Fitting a nanobody to a strand and helices of ATP phosphoribosyltransferase

A protein surface that mixes exposed backbone, oily side chains and charges of both signs poses an awkward chemical problem. Covering the oily parts is favorable, but each polar group covered along the way gives up water and needs a new partner. This site on ATP phosphoribosyltransferase has all of these ingredients, spread across a strand and neighboring helical surface. The binder is a nanobody of 114 residues. All structures and binding outcomes here are predictions from modeled complexes, not measurements.

The target sequence is MIKIAMTKGRIQNQSMTLLKKAGYDILPILSMGRALQVKTADDFEFIFGKANDVVTFLEHGIVDVGFVGKDTLEDNDFKDYYELADLKIGNCCFALAAPPAYRKKEFQARKRIASKYPKVTKKYFETQKEDVEIIKLEGSVELGPVVGLSDAIVDLVETGNTLAANGLEIIARISEVSTRLIVNKSSFKFKEKEILEMVRRLNDVK

The starting nanobody is QVQLVESGGGLVQVGGSLRLSCVVSGSTGEPIIMGWYRQAPGKRREMVADITLYGSTDYAGSVKGRFTISRDNAKKTSYLQMNNVKPEDTGVYYCRLLAGDSYWGQGTQVTVSS

Predicted structure:
């Protein structure tokens, strides 16, 4: 039995497509209705939740395996897992974005950076050896420069259409984000062959 | 075929440092995990350190804080930096590769002397 936590929504839908391509039984998942968990013919048990809850379930050993976005992993304090696969779904990237004038501007005070992802933002500017003020927003981060709250943003970018619509351009690409397969370290020790077989089959079809 | 070659073993004084290398040659799947195991005389082989393709690591409690595993994915090479070595670190160190199948190197001797 492998217990799997999967992030609800887009990640779930895309991950189920990948599991089907890998030859796994997804029919019980498609018909689970309001059930909180489901077993499949492959001796898997799935639970579904929000991204941070997937990490929590893995941390406390409730599940062996988690399907979760790299964005959640990078902004989460818990790091004591094996990351065993990049599933290559839900691709986007963290980017520094700003109005074009940002490139020419000489900053007399600390730059102000709006982001939903303060840890990712802090880490990036530390590698650039820049001291910045990070202003956390829960959403609509693109408004920061528009309303004069910030000089730039750090956010997830897929196509850039929302950035362009708000007069922003990508200044720097920070890191690639996709859905990752993470594993509880204790679970891996006891279920190594089963987990590696799942990773191999997913890698073959992604 | 697949071959794992360890190097960097030898004699090191207590409290000293040593760096082991393992180079993978031949065709494997993508090396998901590269690791180091060791075996002292009369004892079973035990895990020392592992590192995944994506940089996550694990360490045996006896080496945590003293040993550091790293990997160079382009060169298909793993490294074990052994700092502040102790007599109980003496043994044969084996490189392990997980890439669908499990592969082992021939081993390199590490001897810690006072």
């Amino acid at each position: 039995m492998i217990k799997i936590a999967m992030t609800k929504g887009r990640i779930q839908n895309q991950s189920m497509t990948l599991l089907k391509k890998a030859g796994y039984d997804i029919l019980p998942i498609l018909s689970m209705g309001r059930a909180l968990q489901v077993k499949t013919a492959d001796d898997f048990e799935f639970i579904f939740g929000k991204a941070n809850d997937v990490v929590t379930f893995l941390e406390h050993g409730i599940v062996d395996v988690g399907f979760v976005g790299k964005d959640t992993l990078e902004d989460n304090d818990f790091k004591d897992y094996y990351e065993l696969a990049d599933l290559k779904i839900g691709n986007c990237c963290f980017a520094l974005a700003a109005p074009p004038a940002y490139r020419k501007k000489e900053f007399q005070a600390r730059k102000r950076i709006a982001s939903k992802y303060p840890k990712v933002t802090k880490k990036y500017f530390e590698t650039q050896k820049e001291d910045v003020e990070i202003i956390k927003l829960e959403g609509s981060v693109e408004l920061g420069p528009v309303v004069g709250l910030s000089d730039a943003i750090v956010d997830l970018v897929e196509t850039g259409n929302t950035l362009a619509a708000n007069g922003l351009e990508i200044i720097a690409r920070i890191s690639e984000v996709s859905t990752r397969l993470i594993v509880n370290k204790s679970s891996f020790k006891f279920k190594e062959k089963e987990i590696l077989e799942m990773v191999r089959r997913l890698n073959d079809v992604k | 075929q697949v071959q794992l070659v360890e190097s960097g073993g030898g004699l090191v004084q207590v409290g000293g440092s040593l760096r082991l290398s393992c180079v993978v040659s031949g065709s494997t799947g993508e090396p998901i995990i590269m690791g180091w195991y060791r075996q002292a005389p009369g004892k079973r082989r035990e895990m020392v350190a592992d590192i995944t393709l994506y940089g996550s690591t694990d360490y045996a409690g006896s080496v945590k804080g003293r040993f550091t595993i790293s990997r160079d994915n382009a060169k298909k090479t793993s490294y074990l930096q052994m700092n502040n070595v102790k007599p109980e670190d003496t043994g044969v160190y084996y490189c392990r590769l997980l890439a669908g199948d499990s592969y082992w190197g021939q081993g390199t001797q590490v001897t810690v002397s006072s």

Residues are numbered sequentially along each chain, without an antibody numbering scheme. At the start, the nanobody's CDR2 loop lies along the target's strand from Y82 to D86 and reaches its helical K185. CDR1 meets the target's hydrophobic L84, F188 and L196, while CDR3 contacts its E192 and L196. Each design is made from the current lead, the best design so far, and compared with it.

What does T57W+L98N do to the starting nanobody? Predicted affinity increases, and this design becomes the current lead. In CDR2, W57 keeps the backbone hydrogen bond that threonine makes to the target's K185. In CDR3, N98 still rests against the target's L196, as leucine does, and its amide adds a hydrogen bond to the target's E192. That bond may help, but the changes arrive together, so neither can take the credit alone.

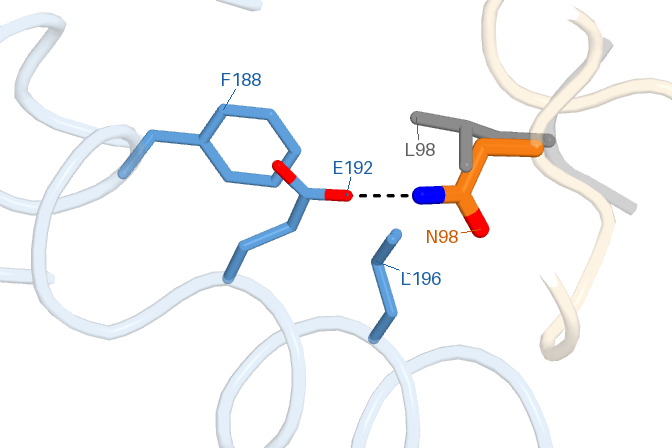
L98N beside the target's F188, E192 and L196, with the old side chain in gray, the new one in orange and target residues in blue. Dashes in these pictures mark polar contacts in a single prediction; the description keeps to bonds found in a majority of the models.

How does R96F fare in CDR3? Predicted affinity decreases sharply. Arginine forms a salt bridge with the target's E192, whereas phenylalanine only grazes it, and the binder's N98 loses its bond to the same glutamate. An uncharged ring is probably a poor substitute beside this carboxylate.

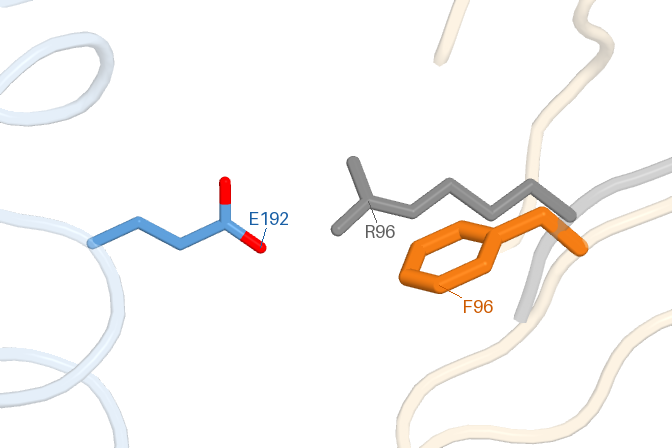
R96F with the target's E192.

What happens with S56N in CDR2? Predicted affinity decreases. Serine lies against the target's Y82 and hydrogen bonds to the backbone of its E83. Asparagine keeps both contacts, leans on E83 and also bonds to the backbone of the target's Y81, but the binder's D58 loses its salt bridge to the target's K185. The local gain may come at a cost farther along the loop.

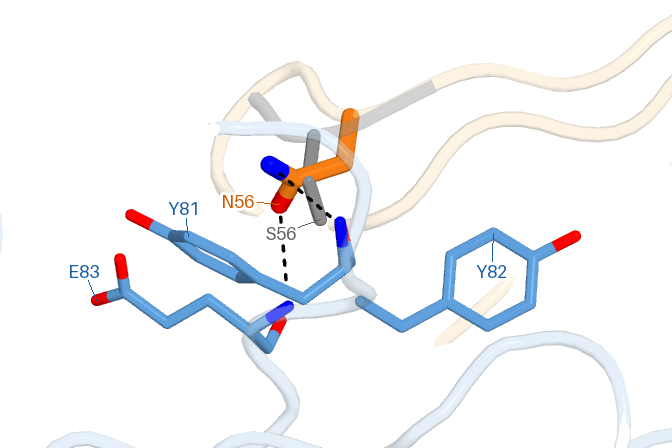
S56N near the target's Y81, Y82 and E83.

And S56L, at the same position? The decrease in predicted affinity is large, and the complex can no longer be modeled with confidence. Leucine is bulkier than serine and has no side-chain group to bond with the target's backbone, either of which could matter this close to the strand.

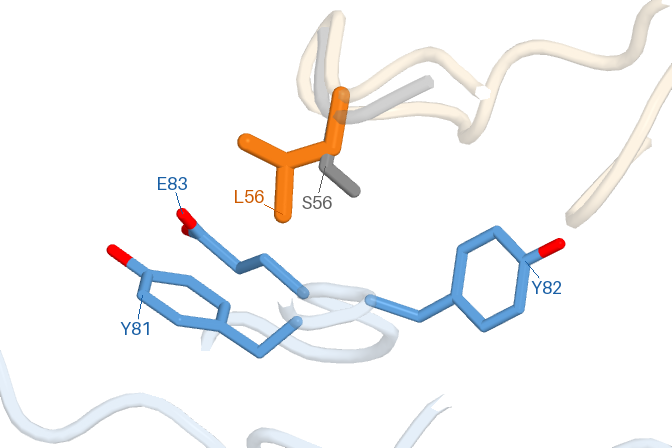
S56L laid onto the earlier design's pose, with the target's Y81, Y82 and E83.

What comes of Y54G, also in CDR2? Predicted affinity decreases steeply. Tyrosine stretches along the target's E83, L84, A85 and D86 and hydrogen bonds to the backbone of D86. Glycine leaves only a faint touch on E83. The binder's I32 gains contact with the target's V199, but its D58 loses a salt bridge that the current lead makes to the target's K189. Uncovering so much strand is the likely main cost.

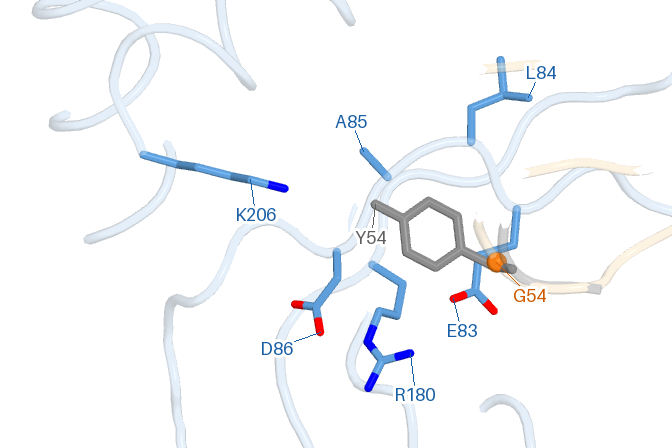
Y54G beside the target's strand from E83 to D86.

Where does Y54V leave the design? Again there is a large decrease in predicted affinity. Valine reaches only the target's E83 and cannot make tyrosine's hydrogen bond. The binder's I32 picks up the target's V199 and R200, but its I33 leaves L84, its T52 leaves Y82 and its D58 leaves K189. A short hydrophobic group seems unable to replace the long ring.

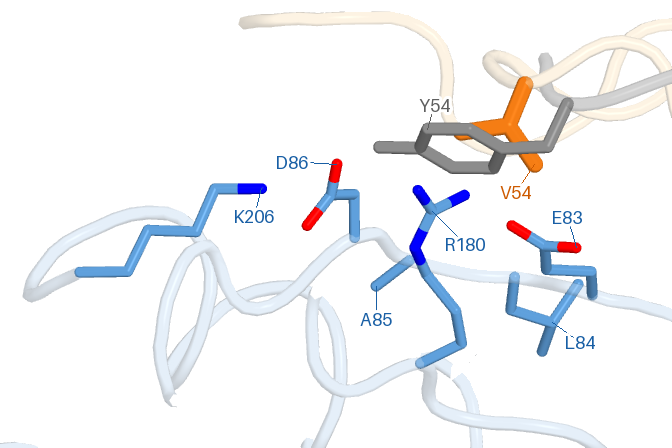
Y54V with the target's E83, L84, A85 and D86.

How does the interface respond to D50Y? Predicted affinity decreases greatly, with no dependable placement for the nanobody. In the current lead, this CDR2 aspartate sits against the target's Y82 and hydrogen bonds to it. Tyrosine removes the negative charge and adds a large ring, which may crowd that partner.

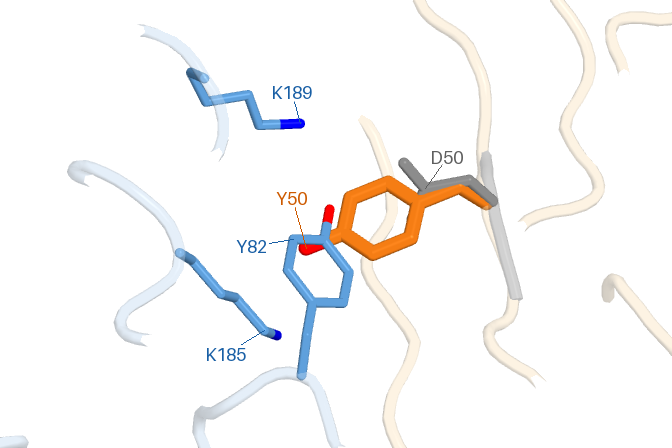
D50Y laid onto the earlier design's pose, near the target's Y82, K185 and K189.

What about T52F+D58M, both in CDR2? The pair brings a large decrease in predicted affinity and leaves the binding geometry uncertain. T52 normally nestles against the target's Y82 and L84 and bonds to its E83 backbone, while D58 forms salt bridges with its K185 and K189. Phenylalanine lacks the hydroxyl and methionine lacks the charge, so either could be responsible.

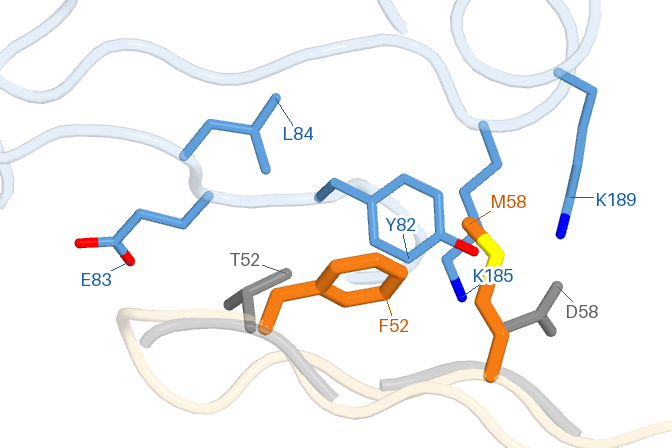
T52F+D58M laid onto the earlier design's pose, with the target's Y82, E83, L84, K185 and K189.

What is the effect of W57Y? Predicted affinity increases, and the current lead now carries Y57 alongside N98. Both tryptophan and tyrosine hydrogen bond to the target's K185 through their backbone, so the contacts do not explain the gain.

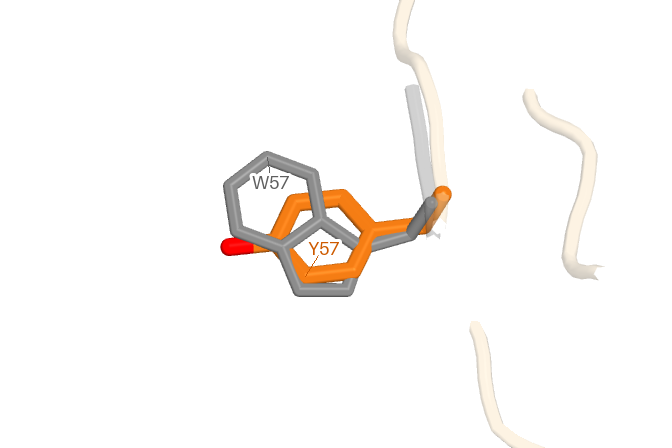
W57Y, with no target residue close enough to be drawn.

How does S56N behave with Y57 next door? This time predicted affinity decreases sharply, and the model settles on no reliable arrangement. There are no trustworthy new contacts to compare with serine's hold on the target's Y82 and E83. The larger penalty suggests that tolerance for asparagine depends on the rest of the binder.

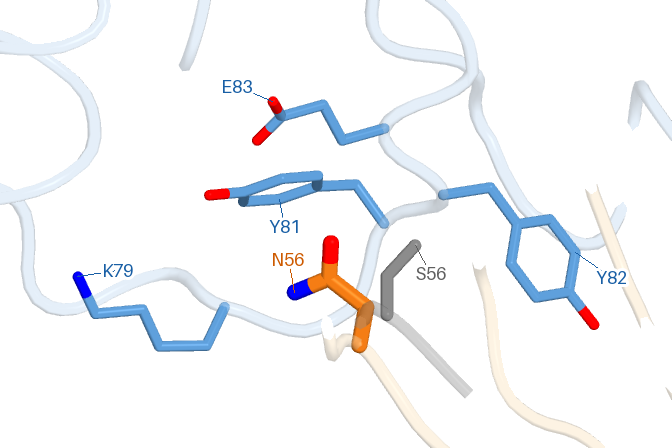
S56N with the target's K79, Y81, Y82 and E83.

What does G100R do in CDR3? An increase in predicted affinity makes this the current lead. Glycine only brushes the target's L196, whereas R100 hydrogen bonds to the target's R200 through its backbone. In CDR1, E30 gains a salt bridge to the target's K206 and I32 gains contact with its L84 and V199. Meanwhile the binder's I33 leaves L84 and its N98 loses the bond to E192. Since arginine forms no salt bridge itself, the benefit may come from replacing a flexible glycine and reseating the loops.

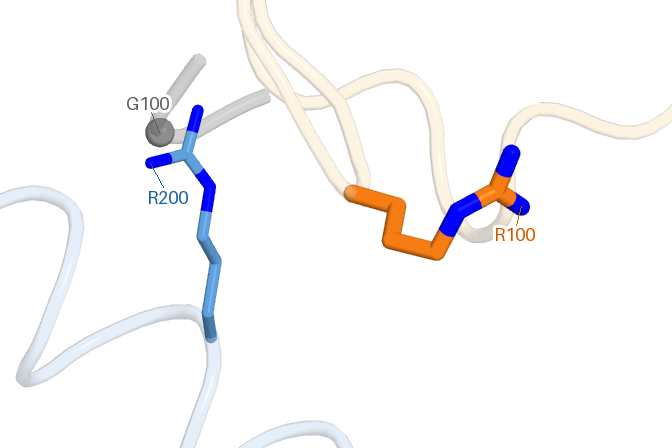
G100R and the target's R200, with the old binder laid onto the new pose.

How does Y54N+S102G compare? Predicted affinity decreases by a wide margin. Asparagine contacts the target's E83 and bonds to its backbone, but gives up the rest of tyrosine's span. In CDR3, S102's light touch on the target's R200 disappears with glycine. The binder's R100 gains a salt bridge to the target's E197, yet the recent gains at E30 and I32 vanish, and its D58 comes near the target's like-charged D80. Earlier results point toward position 54, though this pair cannot isolate it.

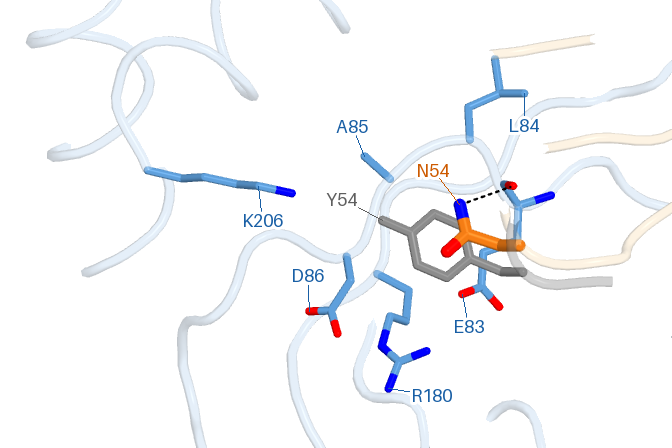
Y54N alongside the target's residues E83 to D86.

What follows from E30T+S56R? Predicted affinity decreases heavily, and the nanobody's position becomes unclear. Threonine cannot reproduce E30's salt bridge with the target's K206, and arginine puts a long, charged chain where serine fits against the target's Y82 and E83. Both are plausible causes.

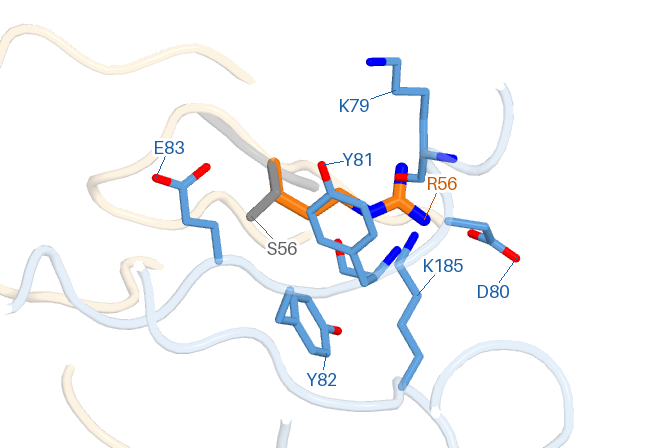
S56R laid onto the earlier design's pose, near the target's K79 to E83 and K185.

How does E30D+Y54I turn out? A large decrease in predicted affinity accompanies a shift in the nanobody's position. Aspartate keeps the charge but is shorter, and it loses the target's K206. Isoleucine touches the target's E83, A85 and D86, missing L84 and the backbone bond. The binder's T52 and S56 slip off the target's Y82, and T52 off L84. New contacts elsewhere, including N98's restored bond to the target's E192, apparently do not compensate.

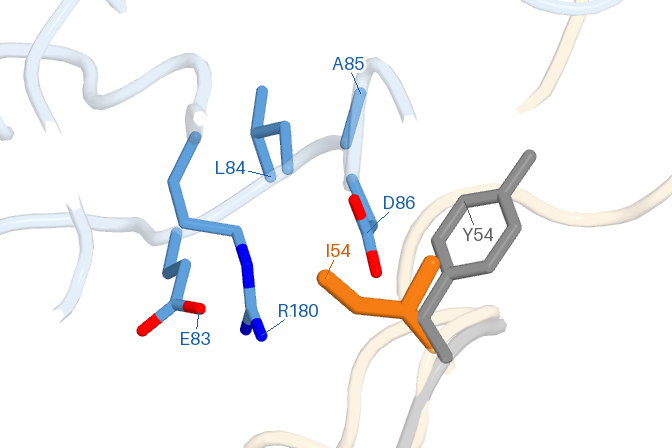
Y54I with the target's E83 to D86 and R180, the old binder laid onto the new pose.

What does S56N do now that R100 is present? Predicted affinity stays about the same, and the current lead keeps serine. Asparagine preserves the contact with the target's Y82 and the bond to its E83 backbone, and lies more closely against E83. However, the binder's T52 and Y54 lose the target's L84, and its D58 loses the salt bridge to K185. Asparagine can evidently fit, but offers no predicted advantage in any background tried.

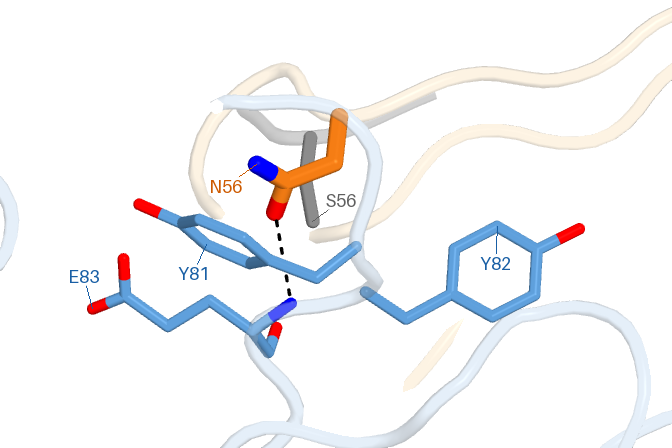
S56N next to the target's Y81, Y82 and E83.

What is the result of I33D+Y57Q? Predicted affinity decreases substantially, and no convincing complex emerges. In the current lead, I33 of CDR1 sits against the target's aromatic Y82 and F188, where burying an aspartate would probably be costly. Glutamine could in principle keep Y57's backbone bond to the target's K185, but its effect cannot be separated out.

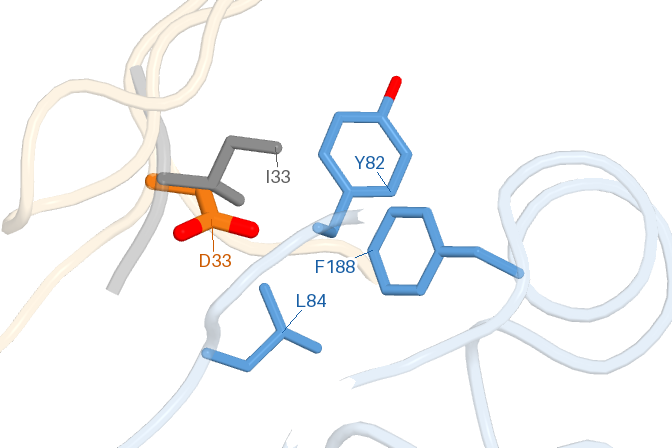
I33D laid onto the earlier design's pose, with the target's Y82, L84 and F188.

And Y54L+A99Y? Predicted affinity shows a large decrease. Leucine contacts the target's E83 and A85 but loses L84 and D86. In CDR3, A99's backbone bond to the target's R200 gives way to a glancing contact from tyrosine. The binder's D101 also loses its bond to R200, and its R100 presses against that like charge. In CDR1, E30 loses the target's K206 and I32 loses its L196. Either change could contribute to this disruption.

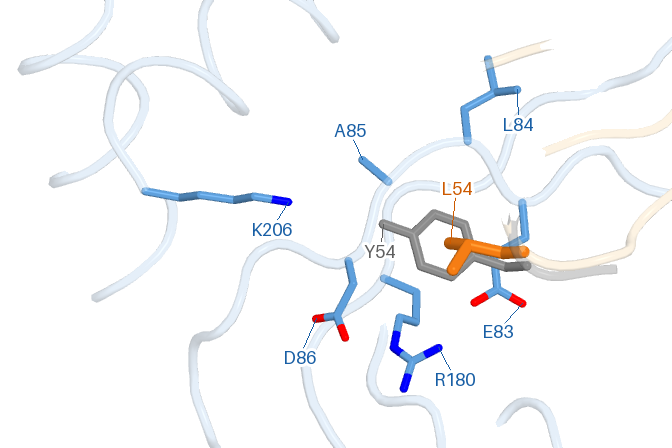
Y54L near the target's E83, L84, A85 and D86.

The best design overall carries T57Y+L98N+G100R relative to the start. Its predicted affinity is much higher, and its interface is modeled with confidence.

Its sequence is QVQLVESGGGLVQVGGSLRLSCVVSGSTGEPIIMGWYRQAPGKRREMVADITLYGSYDYAGSVKGRFTISRDNAKKTSYLQMNNVKPEDTGVYYCRLNARDSYWGQGTQVTVSS

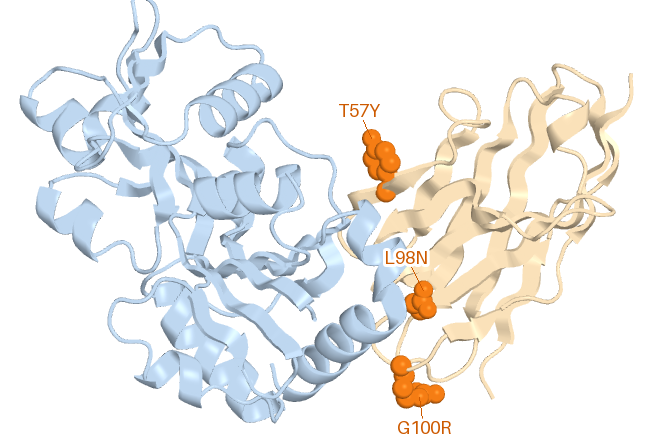
The final complex, with the target in pale blue, the binder in pale orange and side chains that differ from the start as orange spheres.

The predictions favor a binder whose CDR2 closely follows the target's strand. Y54 supplies a long aromatic side chain and a hydrogen bond to the target's D86 backbone, and every design replacing it fares much worse. Small polar residues at binder positions 50, 52 and 56 suit the target's Y82 and E83 backbone, while designs with bulky replacements there do poorly. Tyrosine is preferred to tryptophan at binder position 57, for reasons the contacts leave open.

Across the helical surface, the predictions favor matched charges around a hydrophobic patch. The binder's R96 pairs with the target's E192, its D58 with K185 and K189, and its E30 with K206 in a nearby loop, though only R96 is tested alone. Its I32 and I33 cover the target's Y82, L84, F188, L196 and V199. Its N98 rests on L196, and its backbone from A99 to D101, with arginine favored over glycine at 100, bonds to the target's R200. The modeled results argue against shortening Y54, crowding the strand or removing those charge partners, and, more tentatively, against putting a charge into the hydrophobic patch.